A phenylalanine on a β-strand, next to a helix bearing both hydrophobic and polar side chains, marks the site addressed on the N-terminal GST domain of DDB_G0274223, a glutathione S-transferase domain-containing protein from Dictyostelium discoideum. The binder was a 117-residue nanobody. All structures, and all gains, losses and neutral effects, were computed rather than measured.

Target sequence: KVDYIFYTNNTPNTYKIKLILLELEKKHSITFESRYINITKKENYSDEFVKINPNKKVPAIVDQTGEKPFVVFESVSILIYLAQKYNTFL

Starting nanobody: QLQLVESGGGLVQAGGSLRLSCTASGSADNMGWFRQGPGKEREFVAVINLKNGRIYYVDSVKGRFTISRDNAKNTLYLQMNSLKSEDTAVYYCAAFATLEGVYNAYWGKGTRVTVSS

Structure prediction before any mutation:
Amino acid sequence: KVDYIFYTNNTPNTYKIKLILLELEKKHSITFESRYINITKKENYSDEFVKINPNKKVPAIVDQTGEKPFVVFESVSILIYLAQKYNTFL
Amino acid sequence: QLQLVESGGGLVQAGGSLRLSCTASGSADNMGWFRQGPGKEREFVAVINLKNGRIYYVDSVKGRFTISRDNAKNTLYLQMNSLKSEDTAVYYCAAFATLEGVYNAYWGKGTRVTVSS
């Protein structure tokens, strides 16, 4: 089981999140998995994704390092969440 | 919804000082300052974790800017010293909070800082 699941539509506003996750992988030995959500095919409205993020927005991460999975969405929120958790900031 | 009101912006000479304030309508996990200069994207300036007190600054402001908080007034401050023309920007207060199980960002409308040479 990976530490983070990263739901992304591979737009420029999501790229910085992947870069910080790659850095955390190197510096803090976290694991993550990227999952592509095709907005053009409306995959963000699927029953599967809506269970994860009822707001139907990408990007989102699922933090699986705690007792319960914890969802963070919105690109700036994700960046701040990860930065404060790991004492690092890009 | 969490509301943020910034104040304290203005025109100041290079080398001068300015103190920004941000009053929040509720509690947050983190609060911080971002800025957007002319023709630039919004960039991180400083953040404080309100639960453990950890503070981060972007490298370009370290030693010149100080973030602090008055818990009784629910107010975040940014003391800006030794200002440079590159610090000219609209400064936005941000709060990051878990409300109804969702971690989100909440933004003020910004306060303009202009540093003249």
């Amino acid at each position: 089981k990976v530490d983070y699941i990263f739901y992304t539509n591979n737009t420029p506003n999501t790229y910085k999140i992947k870069l910080i996750l790659l850095e955390l992988e190197k510096k803090h030995s976290i694991t993550f998995e990227s999952r592509y959500i095709n907005i053009t095919k409306k995959e963000n409205y699927s029953d599967e994704f809506v269970k994860i993020n009822p707001n139907k927005k990408v990007p989102a991460i699922v933090d699986q390092t705690g007792e319960k999975p914890f969802v963070v969405f919105e690109s700036v929120s994700i960046l701040i969440y990860l930065a404060q958790k790991y004492n690092t900031f890009l | 919804q969490l509301q943020l009101v910034e104040s304290g912006g203005g025109l100041v000479q290079a080398g001068g000082s300015l103190r920004l304030s941000c009053t929040a309508s509720g509690s947050a996990d983190n609060m911080g300052w971002f800025r957007q200069g002319p023709g630039k994207e919004r960039e991180f300036v400083a953040v404080i974790n309100l639960k453990n007190g950890r503070i981060y600054y972007v490298d370009s402001v370290k030693g010149r800017f100080t973030i602090s908080r008055d818990n009784a007034k629910n107010t975040l401050y940014l003391q800006m010293n030794s200002l440079k023309s590159e610090d000219t920007a609209v400064y936005y207060c941000a709060a990051f909070a878990t409300l109804e199980g969702v971690y989100n960002a909440y933004w003020g409308k910004g306060t303009r800082v202009t540093v003249s040479s």

Residues are numbered sequentially along each chain, not by an antibody scheme, and all mutations were in the binder. In the starting model, the binder's third complementarity-determining loop (CDR3) lay against the target strand from Phe70 to Phe73 and reached the helix at Val76, Ser77, Ile80 and Tyr81. Aromatic framework residues covered target Val76, Ile80 and Phe89, while CDR1 and CDR2 met target Gln84 and Asn87.

## Step 1: Asn104Ile

Asn104Ile, in CDR3, scored level with the starting design and was not kept. Isoleucine rested against target Phe73 as asparagine had, and binder Tyr103 gained a main-chain hydrogen bond with target Val71. The added bond and the more hydrophobic neighbor for the ring brought no net advantage.

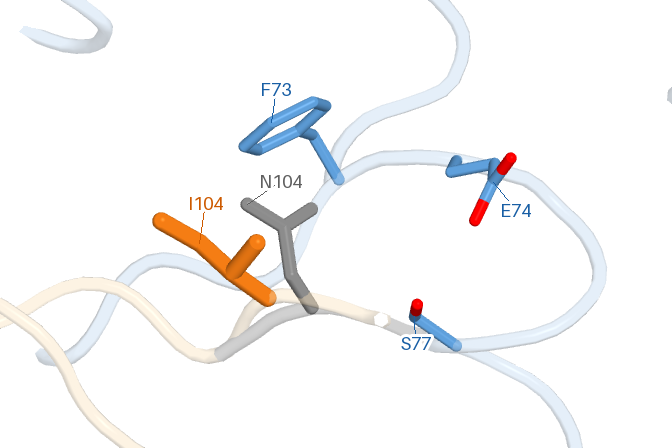
Asn104Ile beside target Phe73, Glu74 and Ser77, with the old side chain in gray, the new one in orange and target residues in blue. Throughout, dashed lines are the polar contacts of just the one model drawn; the discussion ignores those that don't recur across predictions.

## Step 2: Tyr103Gln

Tyr103Gln was predicted to impair binding severely and was discarded. This CDR3 tyrosine had bridged the target's strand and helix, touching Phe70, Val72, Ser77 and Tyr81. The glutamine variant could not be placed reliably, so its contacts are unknown. A narrow, polar side chain probably could not replace the broad surface of the ring.

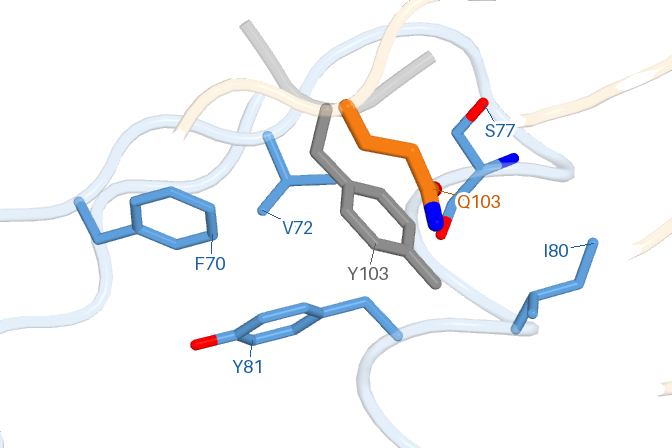
Tyr103Gln with target Phe70, Val72, Ser77, Ile80 and Tyr81.

## Step 3: Asn30Gly

The predicted effect of Asn30Gly, in CDR1, was negative, and the starting design remained in place. Asparagine had leaned on Gln84 of the target helix, whereas the glycine variant had no dependable modelled position. Removing the side chain may have both cost that contact and loosened the loop.

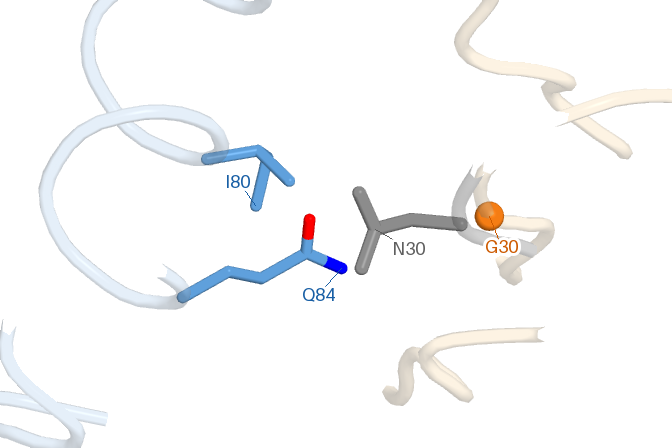
Asn30Gly near target Ile80 and Gln84.

## Step 4: Asn104Gln

Asn104Gln scored far above the starting design and became the best design so far. The residue still lay against target Phe73, but its surroundings shifted. Binder Val102 gained contact with target Val71, binder Tyr103 formed a main-chain hydrogen bond with that same valine, and binder Phe44 reached target Ile80. Packing was lost between binder Arg54 and target Asn87, and between binder Thr98 and target Phe70.

Glutamine keeps the amide and adds a methylene, which may have let CDR3 settle better along the strand. The new hydrogen bond is unlikely to be the whole explanation, since it had also appeared with isoleucine.

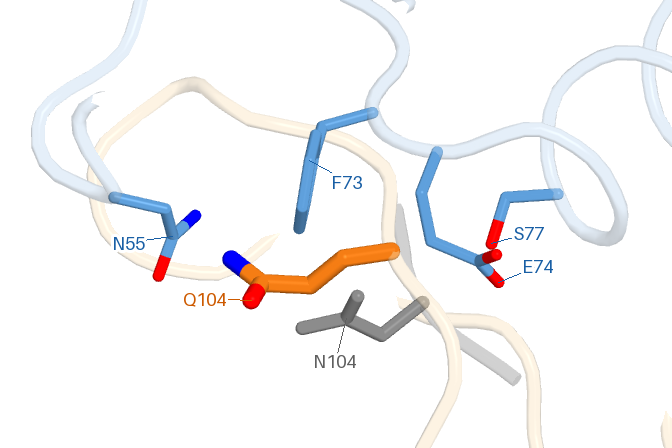
Asn104Gln with target Asn55, Phe73, Glu74 and Ser77.

## Step 5: Arg54Lys

Arg54Lys, in CDR2, was expected neither to help nor to hurt the Gln104 design, and arginine was retained. Arginine had donated a hydrogen bond to the backbone of target Gln84, and lysine bonded to target Asn87 instead. This polar edge of the site appeared to accept either long, positively charged donor.

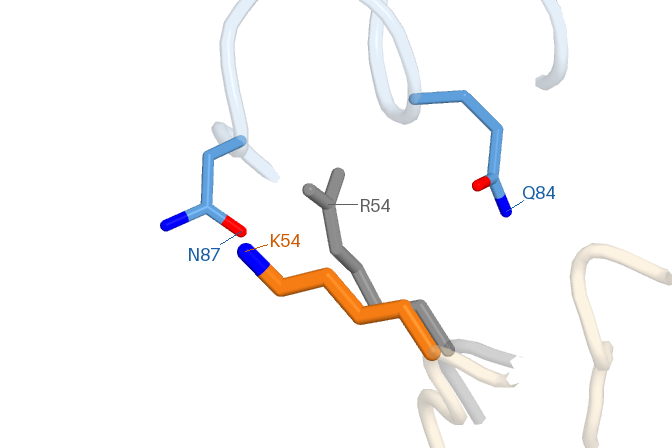
Arg54Lys beside target Gln84 and Asn87.

## Step 6: Thr98Ile

Thr98Ile, in CDR3, scored below the best design so far and was dropped. Threonine had only grazed target Phe70, while isoleucine packed against it, and binder Arg54 regained its packing against target Asn87. These added contacts do not explain the decline, although a partly exposed position may suit a hydroxyl better than a larger hydrocarbon group.

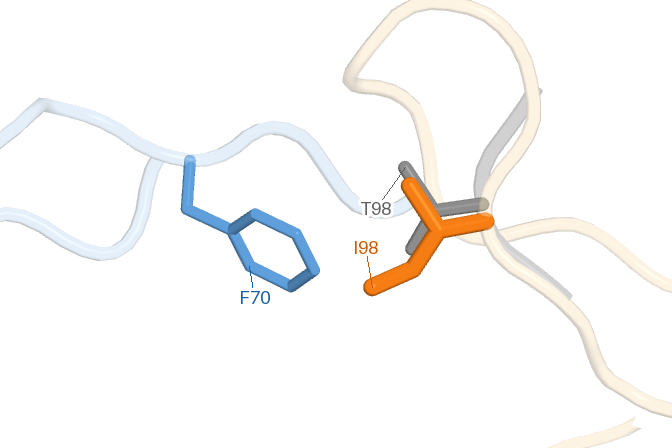
Thr98Ile next to target Phe70.

## Step 7: Val102Tyr

Val102Tyr was expected to hurt binding and was not carried forward. The CDR3 valine had covered Val71 and Phe73 on the target strand. Tyrosine kept those partners and extended to target Pro54, and binder Thr98 closed on target Phe70. However, binder Tyr103 lost its main-chain hydrogen bond with target Phe73, and binder Phe44 left target Ile80. The larger ring may have gained its reach by disturbing the pairing between loop and strand.

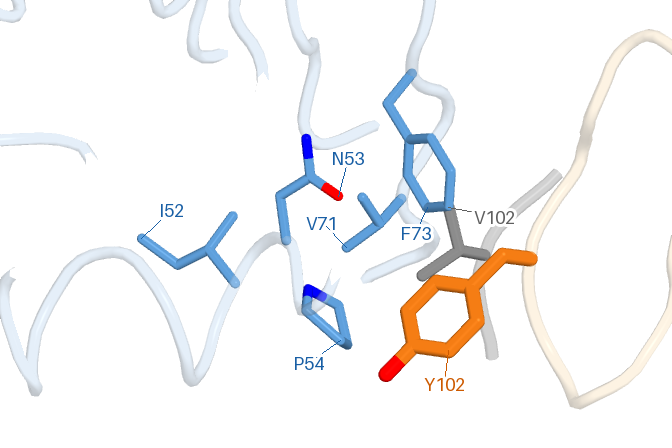
Val102Tyr with target Ile52, Asn53, Pro54, Val71 and Phe73.

## Step 8: Gln104Phe

For Gln104Phe the predicted effect was strongly negative, so glutamine stayed. Both side chains contacted target Phe73. With phenylalanine, binder Arg54 again packed against target Asn87 and binder Thr98 against target Phe70, as in the starting design. No lost contact accounts for so large a drop, but a rigid ring may fit here less well than a flexible amide.

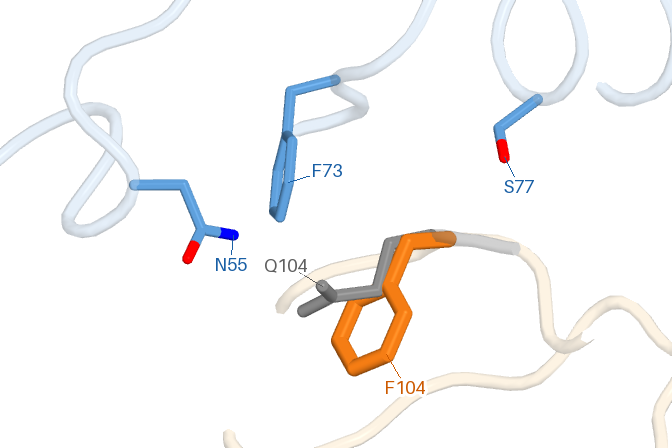
Gln104Phe near target Asn55, Phe73 and Ser77.

## Step 9: Ala105Pro

Ala105Pro was predicted to improve binding, making Asn104Gln+Ala105Pro the best design so far. Alanine, near the end of CDR3, had merely brushed target Phe73, Glu74 and Ser77. Proline sat firmly against target Glu74 and Ser77, although binder Asn30 lost contact with target Ile80. The proline ring probably filled space where the target helix begins, and its restricted backbone may also have steadied the loop.

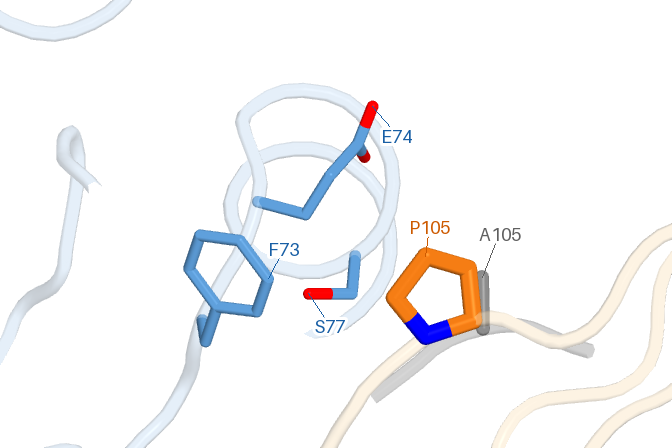
Ala105Pro with target Phe73, Glu74 and Ser77.

## Step 10: Gln104Phe

Gln104Phe, now made alongside Pro105, scored far below the best design so far and was rejected. In this background glutamine both touched target Phe73 and hydrogen-bonded to target Asn55. Phenylalanine kept only the ring contact, while binder Asn30 and Thr98 picked up target Ile80 and Phe70, respectively. Losing the polar bond may have contributed, but the same mutation had been costly in step 8 without that bond at stake.

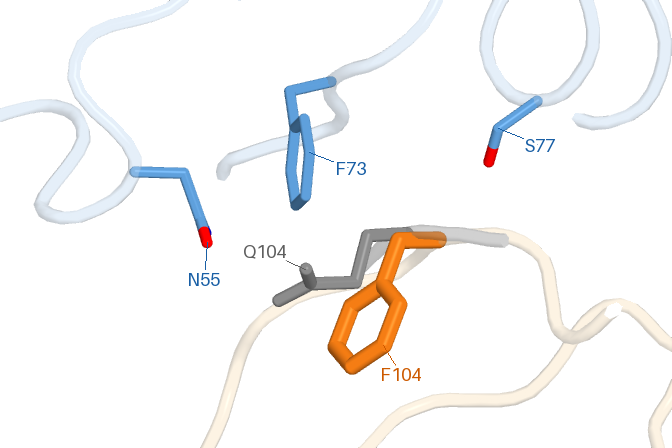
Gln104Phe in the Pro105 background, with target Asn55, Phe73 and Ser77.

## Step 11: Phe96Val

Phe96Val was expected to hurt binding greatly, and phenylalanine was retained. From the base of CDR3, its ring had spanned Val76, Ser77 and Ile80 on the target helix, of which valine reached only Ser77. Binder Phe44 also exchanged target Ile80 for target Leu90. The shorter side chain most likely left the hydrophobic face of the helix poorly covered.

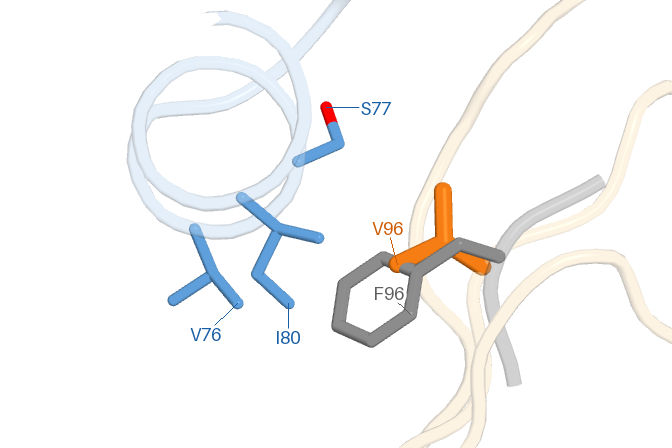
Phe96Val facing target Val76, Ser77 and Ile80.

## Step 12: Tyr103Val

Tyr103Val had a large negative predicted effect and was set aside. Tyrosine had nestled among target Phe70, Val72, Ser77 and Tyr81, with its main chain hydrogen-bonded to those of target Val71 and Phe73. The valine variant yielded no trustworthy arrangement. Hydrophobic character alone seemed insufficient here, perhaps because valine is too short to reach from strand to helix.

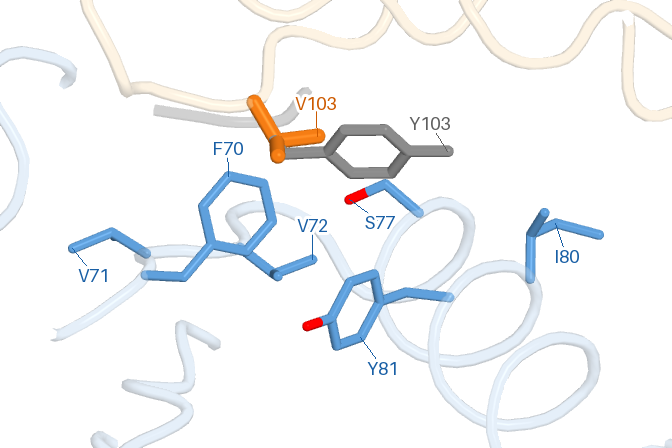
Tyr103Val laid onto the earlier design's pose, with target Phe70, Val71, Val72, Ser77, Ile80 and Tyr81.

## Step 13: Val102Leu

Val102Leu was predicted to impair binding and was not adopted. Leucine contacted target Val71 and Phe73 just as valine had. Binder Gln104 lost its hydrogen bond to target Asn55, while binder Asn30 regained target Ile80. Together with the tyrosine result, this suggested that extra bulk at binder position 102 unsettles neighboring CDR3 residues.

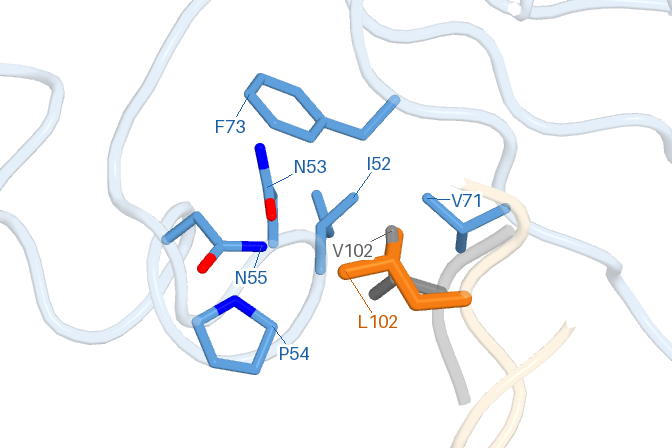
Val102Leu with target Ile52, Asn53, Pro54, Asn55, Val71 and Phe73.

## Step 14: Tyr103Ile

With Tyr103Ile, the binder scored far below the best design so far, and tyrosine stayed. The original residue had joined side-chain packing on the target strand and helix to backbone pairing with target Val71 and Phe73. Where the isoleucine variant would sit was uncertain. A somewhat larger aliphatic group than valine was apparently still no substitute for the long, flat ring.

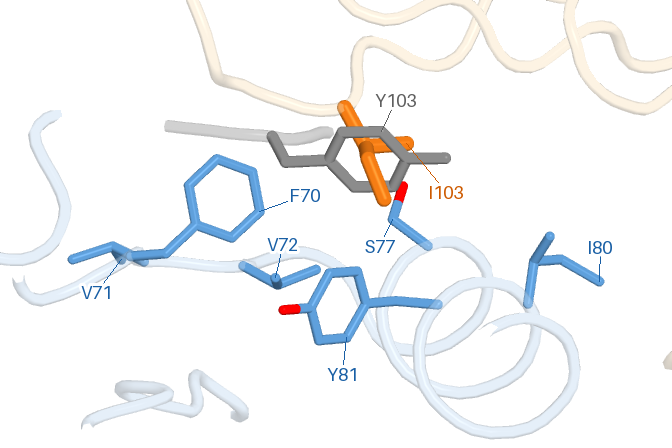
Tyr103Ile among target Phe70, Val71, Val72, Ser77, Ile80 and Tyr81.

## Step 15: Asp29Tyr

The predicted effect of Asp29Tyr, in CDR1, was positive, and it joined Asn104Gln+Ala105Pro in the best design so far. Aspartate had made no consistent contact with the target, and tyrosine only skimmed target Phe70. Next to it, binder Asn30 gained packing against target Ile80 and Gln84, and binder Arg54 gained a backbone hydrogen bond to target Gln84. Binder Gln104 lost its bond to target Asn55, and binder Pro105 its packing against target Ser77.

The benefit may therefore have been indirect, arising from closer seating on the helix or from removal of a negative charge. The result also suggested that the bond to target Asn55 was dispensable.

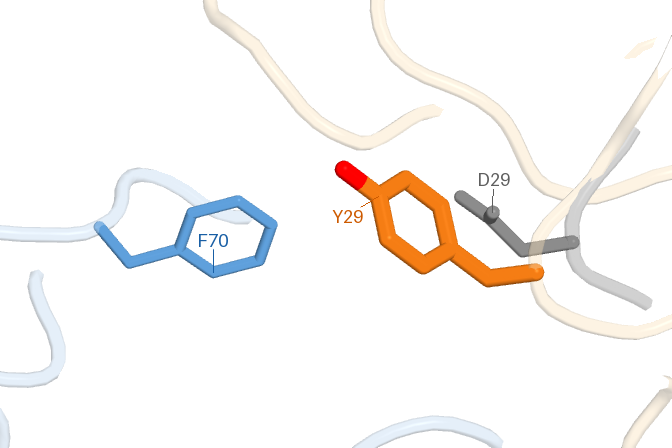
Asp29Tyr near target Phe70.

## Step 16: Tyr103Lys

Tyr103Lys was predicted to impair binding sharply and was discarded. Tyrosine had still contacted target Phe70, Val72, Ser77 and Tyr81 and paired with the strand's backbone, whereas the lysine variant could not be positioned with any certainty. Lysine has length but lacks a flat aromatic face, and it would probably bring a charge into a largely nonpolar patch.

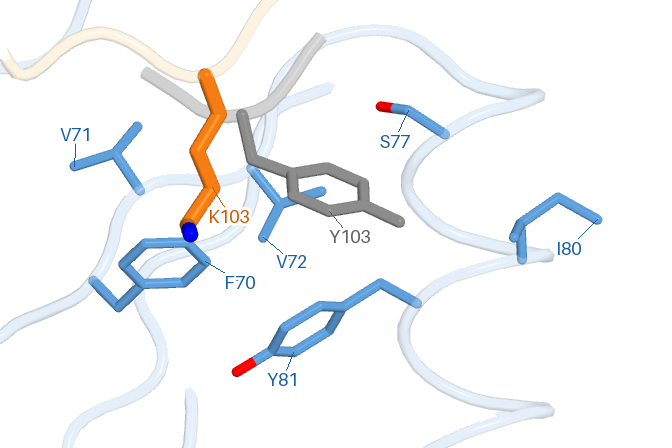
Tyr103Lys superimposed on the earlier design's pose, with target Phe70, Val71, Val72, Ser77, Ile80 and Tyr81.

## Step 17: Val47Asn

Val47Asn, on the strand leading into CDR2, had an essentially neutral predicted effect and was not kept. Asparagine preserved valine's contact with target Ile80 and added packing and a hydrogen bond with target Gln84. Binder Asn49 and Arg54 also made new contacts with that glutamine, but binder Asn30 lost both its hydrogen bond and its packing there. Target Gln84 seemed to have traded partners for no net gain.

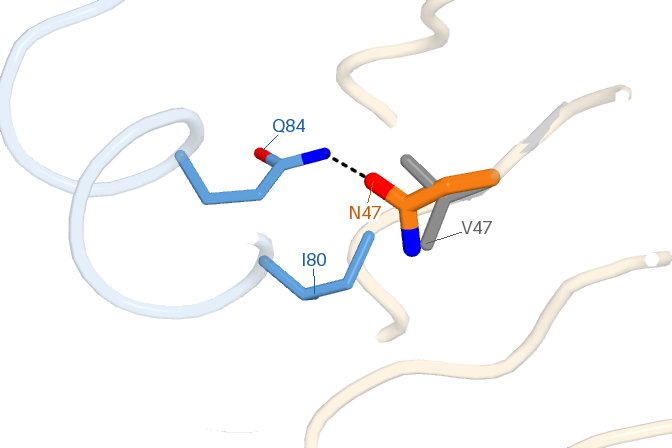
Val47Asn beside target Ile80 and Gln84.

## The resulting design

The best design overall was Asp29Tyr+Asn104Gln+Ala105Pro. It scored far above the starting nanobody, and its interface was predicted with confidence.

Final sequence: QLQLVESGGGLVQAGGSLRLSCTASGSAYNMGWFRQGPGKEREFVAVINLKNGRIYYVDSVKGRFTISRDNAKNTLYLQMNSLKSEDTAVYYCAAFATLEGVYQPYWGKGTRVTVSS

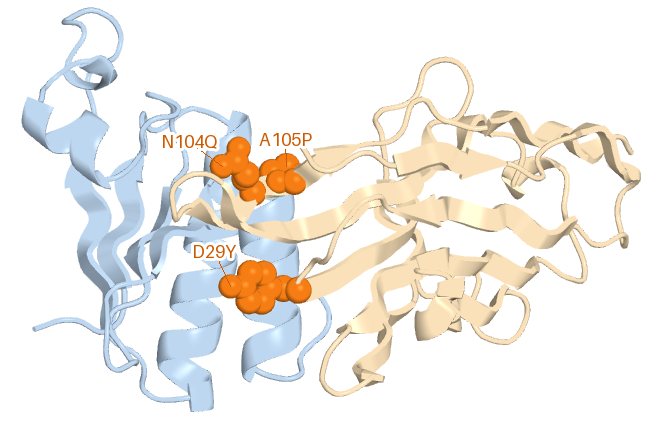
The whole final complex, with the target in pale blue, the binder in pale orange and the side chains of Asp29Tyr+Asn104Gln+Ala105Pro as orange spheres.

## What the target wants from a binder

The predictions favored a binder whose CDR3 pairs with the target strand at Val71 and Phe73 while aromatic side chains cover the adjacent helix. Binder Tyr103 bridged strand and helix, and glutamine, valine, isoleucine and lysine all scored far below it. Binder Phe96 appeared to need its large ring to span target Val76 and Ile80. Binder Phe34, Phe44 and Trp107 completed that hydrophobic cover, and binder Tyr56 engaged the end of the helix and the following loop, although these positions were not varied.

Around this core, the models preferred a compact valine at binder position 102, a flexible glutamine at 104, proline at 105, threonine over isoleucine at 98 and tyrosine over aspartate at 29. Near target Gln84 and Asn87 they favored keeping binder Asn30, and accepted arginine or lysine at binder position 54 and valine or asparagine at 47.

The changes predicted to hurt were removing the ring at binder position 96 or 103, enlarging 102, and placing phenylalanine at 104, isoleucine at 98 or glycine at 30. Added contact alone was a poor guide: the predictions favored mutations that preserved both the aromatic core and the backbone pairing along the target strand.